# Side-chain swaps in a nanobody modelled against an antitermination protein

The target was an antitermination protein from Enterobacteriaceae.

Target sequence: MKKTKFKNLLPRTEAIASLEVGDSILLAPYNDGEYAREQASIKSAAVRKGMHVALKQVMAVIEGEVVQYMIRVTRIK

Starting nanobody, numbered sequentially: EVQLVESGGGLVQPGGSLRLSCAASGRAISTFATAWFRQAPGQEREFVAGISRSGGSKLYADSVRGRFTNSRDNSKNTLYLQMNSLRAEDTAVYYCAADRVLNVGVVVVGPDFDYWGQGTLVTVSS

The predicted pose of the binder on its target:
Amino acid sequence: MKKTKFKNLLPRTEAIASLEVGDSILLAPYNDGEYAREQASIKSAAVRKGMHVALKQVMAVIEGEVVQYMIRVTRIK
Amino acid sequence: EVQLVESGGGLVQPGGSLRLSCAASGRAISTFATAWFRQAPGQEREFVAGISRSGGSKLYADSVRGRFTNSRDNSKNTLYLQMNSLRAEDTAVYYCAADRVLNVGVVVVGPDFDYWGQGTLVTVSS
Repeated sequence: MKKTKFKNLLPRTEAIASLEVGDSILLAPYNDGEYAREQASIKSAAVRKGMHVALKQVMAVIEGEVVQYMIRVTRIK
Repeated sequence: EVQLVESGGGLVQPGGSLRLSCAASGRAISTFATAWFRQAPGQEREFVAGISRSGGSKLYADSVRGRFTNSRDNSKNTLYLQMNSLRAEDTAVYYCAADRVLNVGVVVVGPDFDYWGQGTLVTVSS
């Protein structure tokens, strides 16, 4: 049984809004979106919430899934 | 904000065992997704084993599955890697790594983490 909700299953703006400074959350790209365009979209959403974020492409495994590329969003202020 | 220090490396014969430790300080290790990596001379750093932030999911590289056991002791703020049936190919500097990700059930495979230890050398040789 999953004990907590995966943040990357929430709307992107809600997931970003949940970050405290120094926290990171992994998001899946929308519809196989280009990384650079996803980057710009995520940064814009963060700025609209008054946040600065750093982004990195990572590989991760979600329980019951295969290894996949995800976007790590870290709130820096 | 978290510092990681590996220990327990050394020289061991093939078929032998070692237990590596990674002591964390500054923050509780239970708030991180964590992993062990290794790097042999002339090779890229490679994923060895990972634990989700919750501790409920673990992943091992195919090359070590069945021989290595990754674990975490939150009361000692320490990660462990038990390495059994060691082979010459396991010779490497071993690193622990940590990311503070809110996704509690995800094992992070890399290629990079926010925090790294300085490494501990394991040599497997006759």

None of these binders was made or assayed, and all structures and binding effects are predictions.

## The CDR3 loop

The first design was p.Leu102Ala + p.Asp112Asn. Binder Leu102 had rested against target Lys7 and Ile25 and hydrogen-bonded to Ser24, backbone to backbone, while binder Asp112 formed a salt bridge with target Lys56. With these swaps the nanobody ended up a weaker predicted binder than the starting design, which remained the incumbent. No reliable pose emerged; lost hydrophobic bulk, lost charge or both may have been responsible.

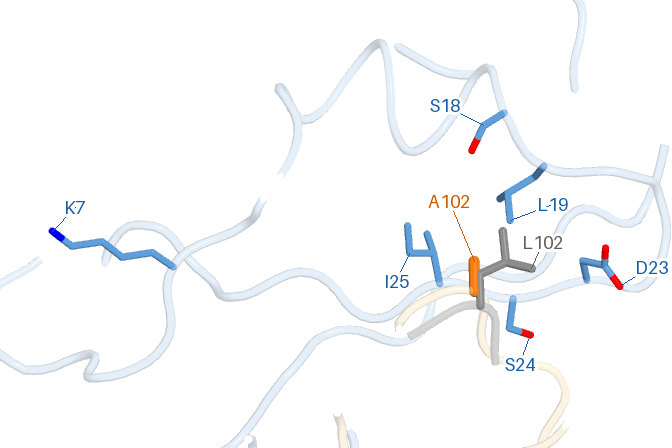
The p.Leu102Ala swap near target Lys7, Ser24 and Ile25, with the old side chain gray, the new orange and target residues blue. The close-ups each come from a single predicted structure, whose polar contacts are dashed; the description keeps to bonds found in a majority of the models.

In p.Arg100Phe + p.Leu102Phe, the same leucine changed alongside an arginine that had paired with target Asp23 and bonded to the Ser24 backbone. There was reason to expect weaker binding. The complex could not be modelled confidently, and the rigid rings may have fitted poorly along this target strand.

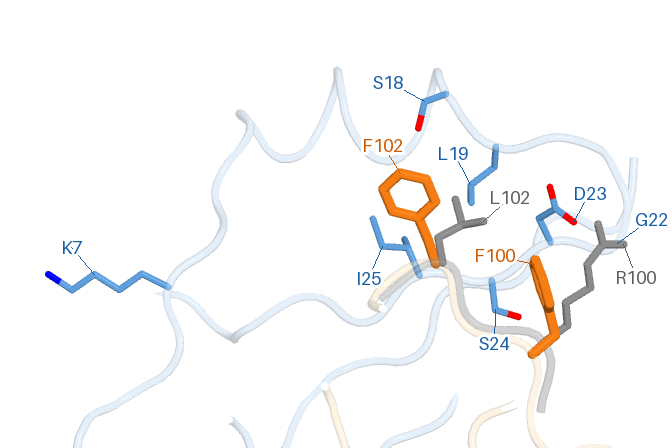
The p.Arg100Phe + p.Leu102Phe swaps near target Asp23, Ser24 and Ile25.

Next came p.Asn103Thr + p.Gly110Asp. Binder Asn103 had lain against target Leu26 and hydrogen-bonded to its backbone, and binder Gly110 had a backbone bond to target Met59. The predicted affinity trailed the incumbent's, with no dependable pose. Threonine may have lacked asparagine's reach, or aspartate may have crowded the paired backbones.

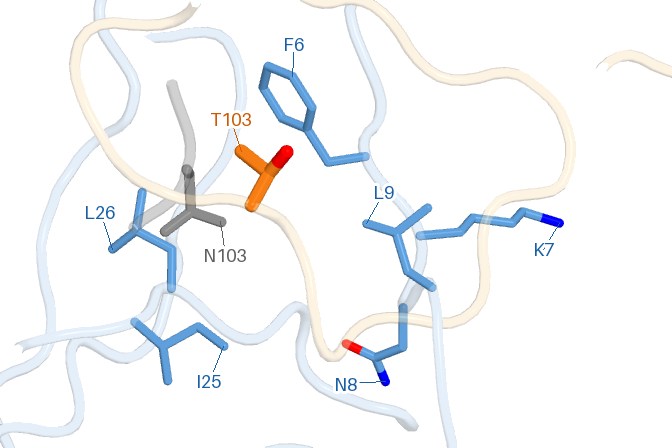
The p.Asn103Thr swap near target Ile25 and Leu26.

The design p.Gly110Leu + p.Asp112Tyr revisited the binder's links to target Met59 and Lys56. Modelled binding deteriorated, and the placement was uncertain. Each position had now changed in two unfavorable designs, consistent with a need for glycine's compactness or aspartate's charge.

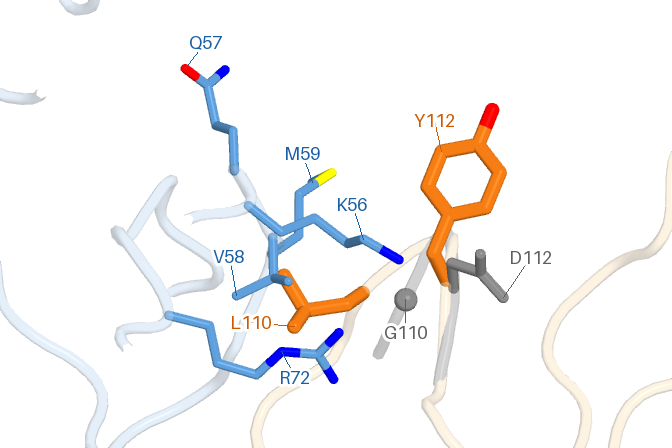
The p.Gly110Leu + p.Asp112Tyr variant laid onto the incumbent's pose, near target Lys56 and Met59.

In p.Val106Thr + p.Val108Ile, the first valine had packed against target Phe6 and Ile62, whereas the second only grazed Leu26, Met59 and Ala60. The nanobody came out a weaker predicted binder, without a trustworthy pose. A hydroxyl may have suited the nonpolar patch poorly, or isoleucine may have been too large.

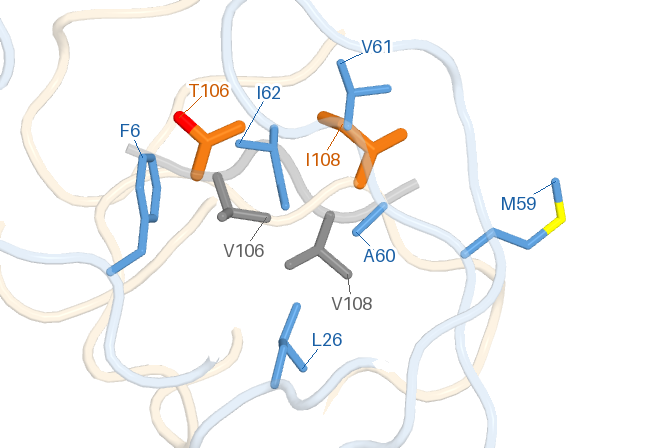
The p.Val106Thr + p.Val108Ile variant laid onto the incumbent's pose, near target Phe6, Leu26 and Ile62.

## Around target Val61 and Arg72

The design p.Ser57Tyr + p.Val107Ile combined a CDR2 swap with one in CDR3. Binder Ser57 had scarcely reached target Glu63, and binder Val107 had a backbone bond to target Val61. Binding was expected to be much stronger, and this design became the incumbent. Tyr57 lay against target Val61 and Glu63, while Ile107 kept the backbone bond. The ring's added contact surface was the likelier explanation, although the swaps were not separated.

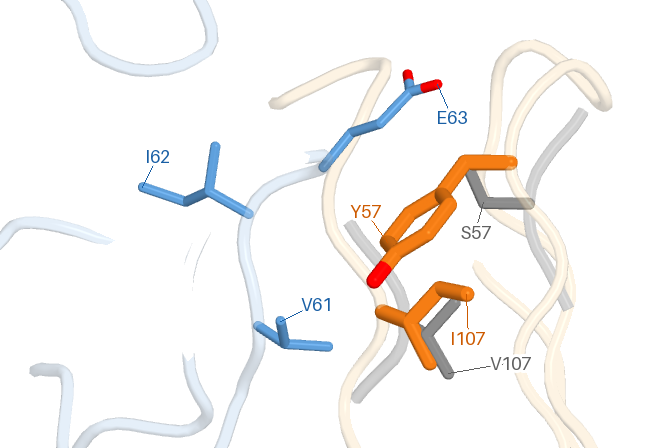
The p.Ser57Tyr + p.Val107Ile swaps near target Val61, Ile62 and Glu63.

Both residues changed in p.Asp99Thr + p.Phe113Leu faced target Arg72: the aspartate had packed against it in a salt bridge, and the phenylalanine had brushed it. The predicted affinity exceeded the incumbent's, so both swaps were carried forward. Thr99 hydrogen-bonded to Arg72, and Leu113 remained peripheral. Elsewhere, binder Asp112 gained contact with target Val58, and binder Arg100 lost its backbone bond to Ser24. These changes did not clearly explain the gain, although binder Asp114, also paired with Arg72, may have made another acid unnecessary.

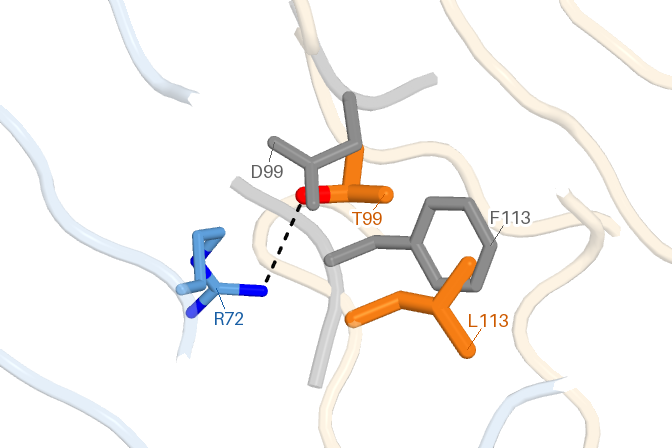
The p.Asp99Thr + p.Phe113Leu swaps beside target Arg72.

The design p.Gly105Leu + p.Val106Trp altered neighboring binder residues. In the incumbent, Gly105 bonded to the backbone of target Glu63, and Val106 sat against target Leu26 and Ile62. Computed binding deteriorated sharply, and no convincing pose was found. Tryptophan may have overfilled the site, or the loop may have needed glycine's flexibility.

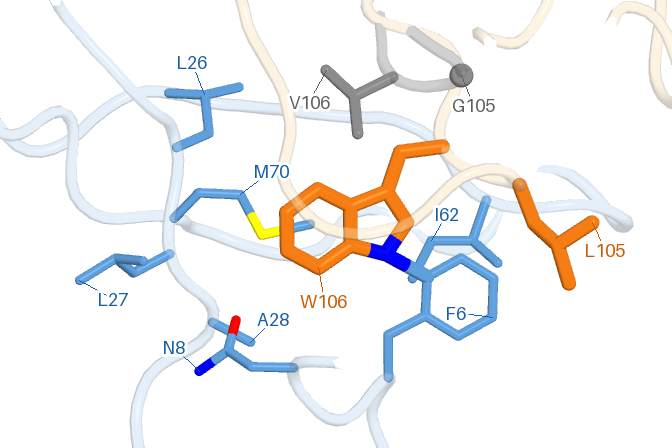
The p.Gly105Leu + p.Val106Trp swaps near target Phe6, Leu26 and Ile62.

With p.Tyr57Val + p.Thr99Ser, the binder exchanged the ring on target Val61 and Glu63 and the threonine bonded to target Arg72. It ended up a far weaker predicted binder whose position could not be established. Because serine retained a hydroxyl, losing the ring seemed the more probable cause.

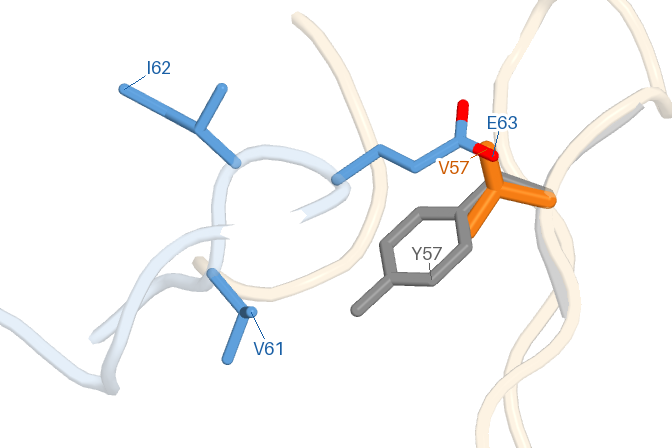
The p.Tyr57Val swap near target Val61 and Glu63, with the variant laid onto the incumbent's pose.

In p.Leu59Tyr + p.Arg100Ala, binder Leu59 had only skimmed target Val61, and binder Arg100 by now made just glancing contact with target Ser24. There was reason to expect stronger binding, and the design became the incumbent. Tyr59 covered target Val61 and Val67, while Ala100 stayed marginal. Binder Val101 gained packing on target Ser24, and binder Gly105 lost its bond to Glu63. The new ring plausibly buried more nonpolar surface, though trimming the arginine may also have helped.

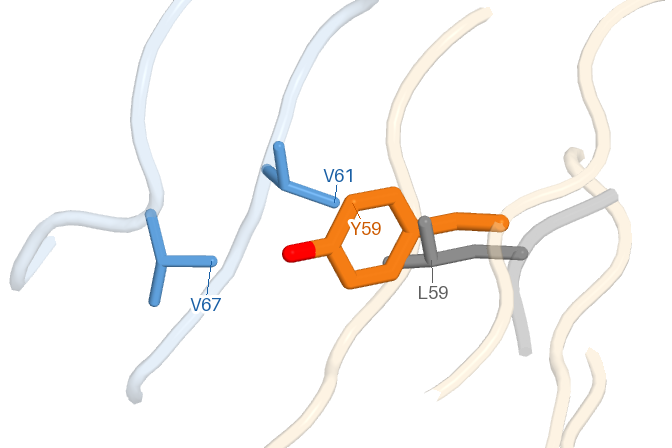
The p.Leu59Tyr swap beside target Val61 and Val67.

## The target's Asp23–Leu26 strand and the binder's other loops

The design p.Tyr57Ser + p.Leu102Ile restored the original CDR2 serine. Binder Tyr57 had spanned target Val61, Ile62 and Glu63, and binder Leu102 now packed against target Asp23 and Ile25 while bonding to the Ser24 backbone. The predicted affinity fell far below the incumbent's. Ser57 touched and hydrogen-bonded to Glu63 but lost Val61 and Ile62; Ile102 retained Ser24 and Ile25 but lost Asp23. The new hydrogen bond apparently could not offset the reduced packing.

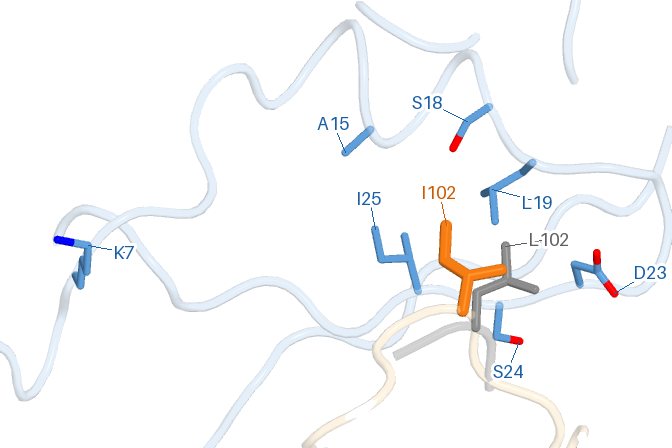
The p.Leu102Ile swap near target Asp23, Ser24 and Ile25.

In p.Leu102Ile + p.Asp114Arg, the same leucine swap accompanied replacement of the binder aspartate paired with target Arg72. Modelled binding deteriorated greatly, leaving no reliable pose. Placing a positive charge opposite Arg72 was probably repulsive, and isoleucine may have added to the cost.

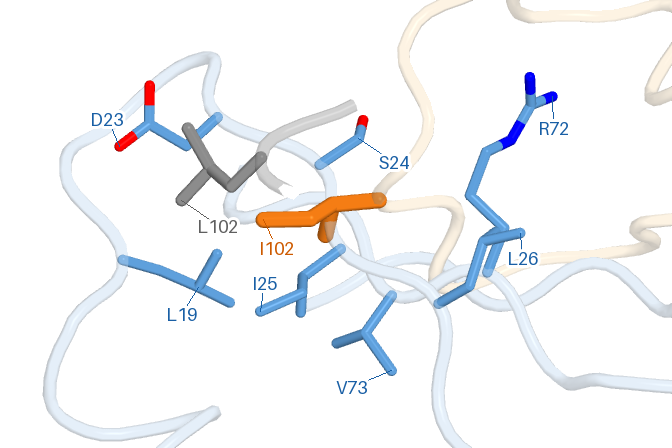
The p.Leu102Ile swap near target Asp23, Ile25 and Arg72, with the variant laid onto the incumbent's pose.

The design p.Ala33Ile + p.Gly56Arg changed a CDR1 and a CDR2 residue, neither in steady contact with the target. The nanobody was predicted to bind about as well as the incumbent, which was retained. Neither new side chain made lasting contact, presumably explaining the indifference.

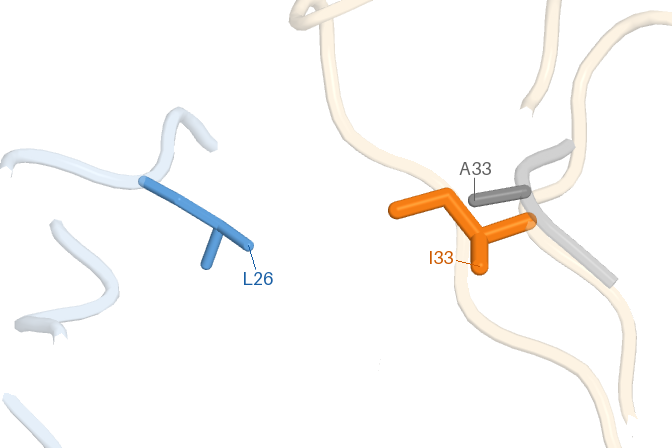
The p.Ala33Ile swap, shown with target Leu26.

In p.Gly105Ala + p.Val108Thr, the glycine had lightly touched target Val61, Ile62 and Glu63, and the valine had grazed Leu26, Met59 and Ala60. Binding was expected to be much weaker, and the pose was unresolved. Such light contacts did not explain so large a loss. Both residues might instead have supported the loop's shape, which would also fit the earlier results with Leu105 and Ile108.

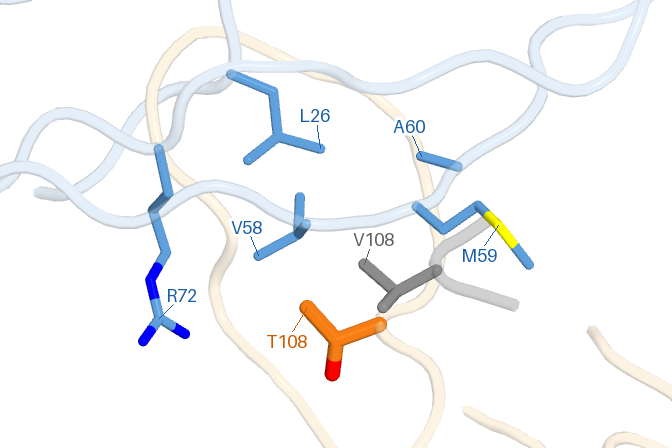
The p.Val108Thr swap near target Leu26, Met59 and Ala60, with the variant laid onto the incumbent's pose.

The design p.Gly56Arg + p.Tyr57Ser changed the non-contacting glycine and the ring spanning target Val61 to Glu63. Its predicted affinity trailed the incumbent's. Arg56 brushed target Glu63, and Ser57 hydrogen-bonded to it; binder Ile107 gained packing on target Val61, while binder Val101 lost it on Ser24. Since Arg56 had appeared harmless earlier, the missing tyrosine was the probable cause. The loss was smaller than when Ser57 accompanied Ile102, suggesting that isoleucine carried its own penalty.

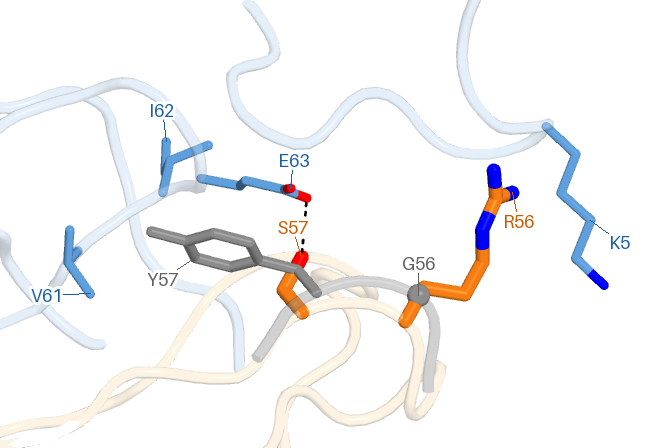
The p.Gly56Arg + p.Tyr57Ser swaps near target Val61, Ile62 and Glu63.

In p.Leu102Pro + p.Val108Thr, the swaps replaced the leucine on target Asp23, Ser24 and Ile25 and the valine near Leu26, Met59 and Ala60. Predicted binding deteriorated steeply, with no credible pose. Proline lacks an amide hydrogen and could have disrupted backbone pairing with Ser24, but Thr108 had also featured in an earlier large loss.

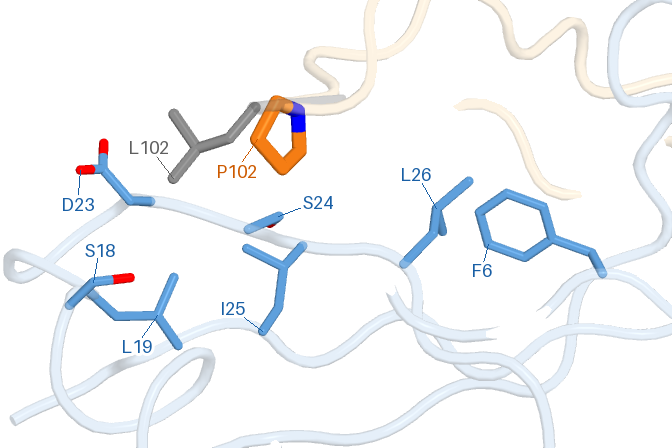
The p.Leu102Pro swap near target Asp23, Ser24 and Ile25.

## The interface as a whole

The best design carried p.Ser57Tyr + p.Leu59Tyr + p.Asp99Thr + p.Arg100Ala + p.Val107Ile + p.Phe113Leu. It was predicted to bind far better than the starting nanobody, with moderate confidence in the interface.

Its sequence was: EVQLVESGGGLVQPGGSLRLSCAASGRAISTFATAWFRQAPGQEREFVAGISRSGGYKYYADSVRGRFTNSRDNSKNTLYLQMNSLRAEDTAVYYCAATAVLNVGVIVVGPDLDYWGQGTLVTVSS

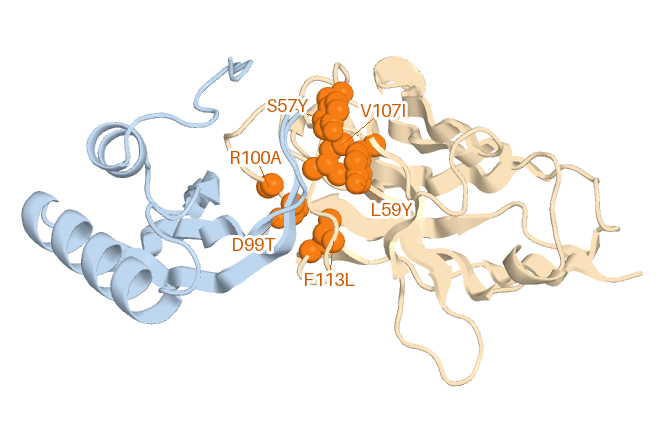
The whole final complex, with the target pale blue, the binder pale orange and side chains differing from the start as orange spheres.

Because swaps always came in pairs, preferences at single positions remained inferences. The predictions favored a CDR3 that bonded along the target's strands, through the backbones of binder Leu102 to Ser24, Ile107 to Val61, and Val109 and Gly110 to Met59, with binder Asn103 reaching the Leu26 backbone. Modest aliphatic side chains at binder positions 101, 102, 106 and 109 supplied packing around target Ile25, Leu26, Met59 and Ile62. In CDR2, tyrosines at 57 and 59 were favored for covering target Val61 to Glu63 and Val67.

The target's positive charges were best met by binder Asp112 at Lys56 and Asp114 at Arg72, with a neutral threonine sufficing at 99. Binder position 100 did not need its arginine, and added bulk at 33 and 56 brought no predicted benefit. The predictions disfavored designs that shrank Tyr57, removed the acid at 112 or 114, gave Gly105 or Gly110 a side chain, or replaced Leu102, Asn103, Val106 or Val108.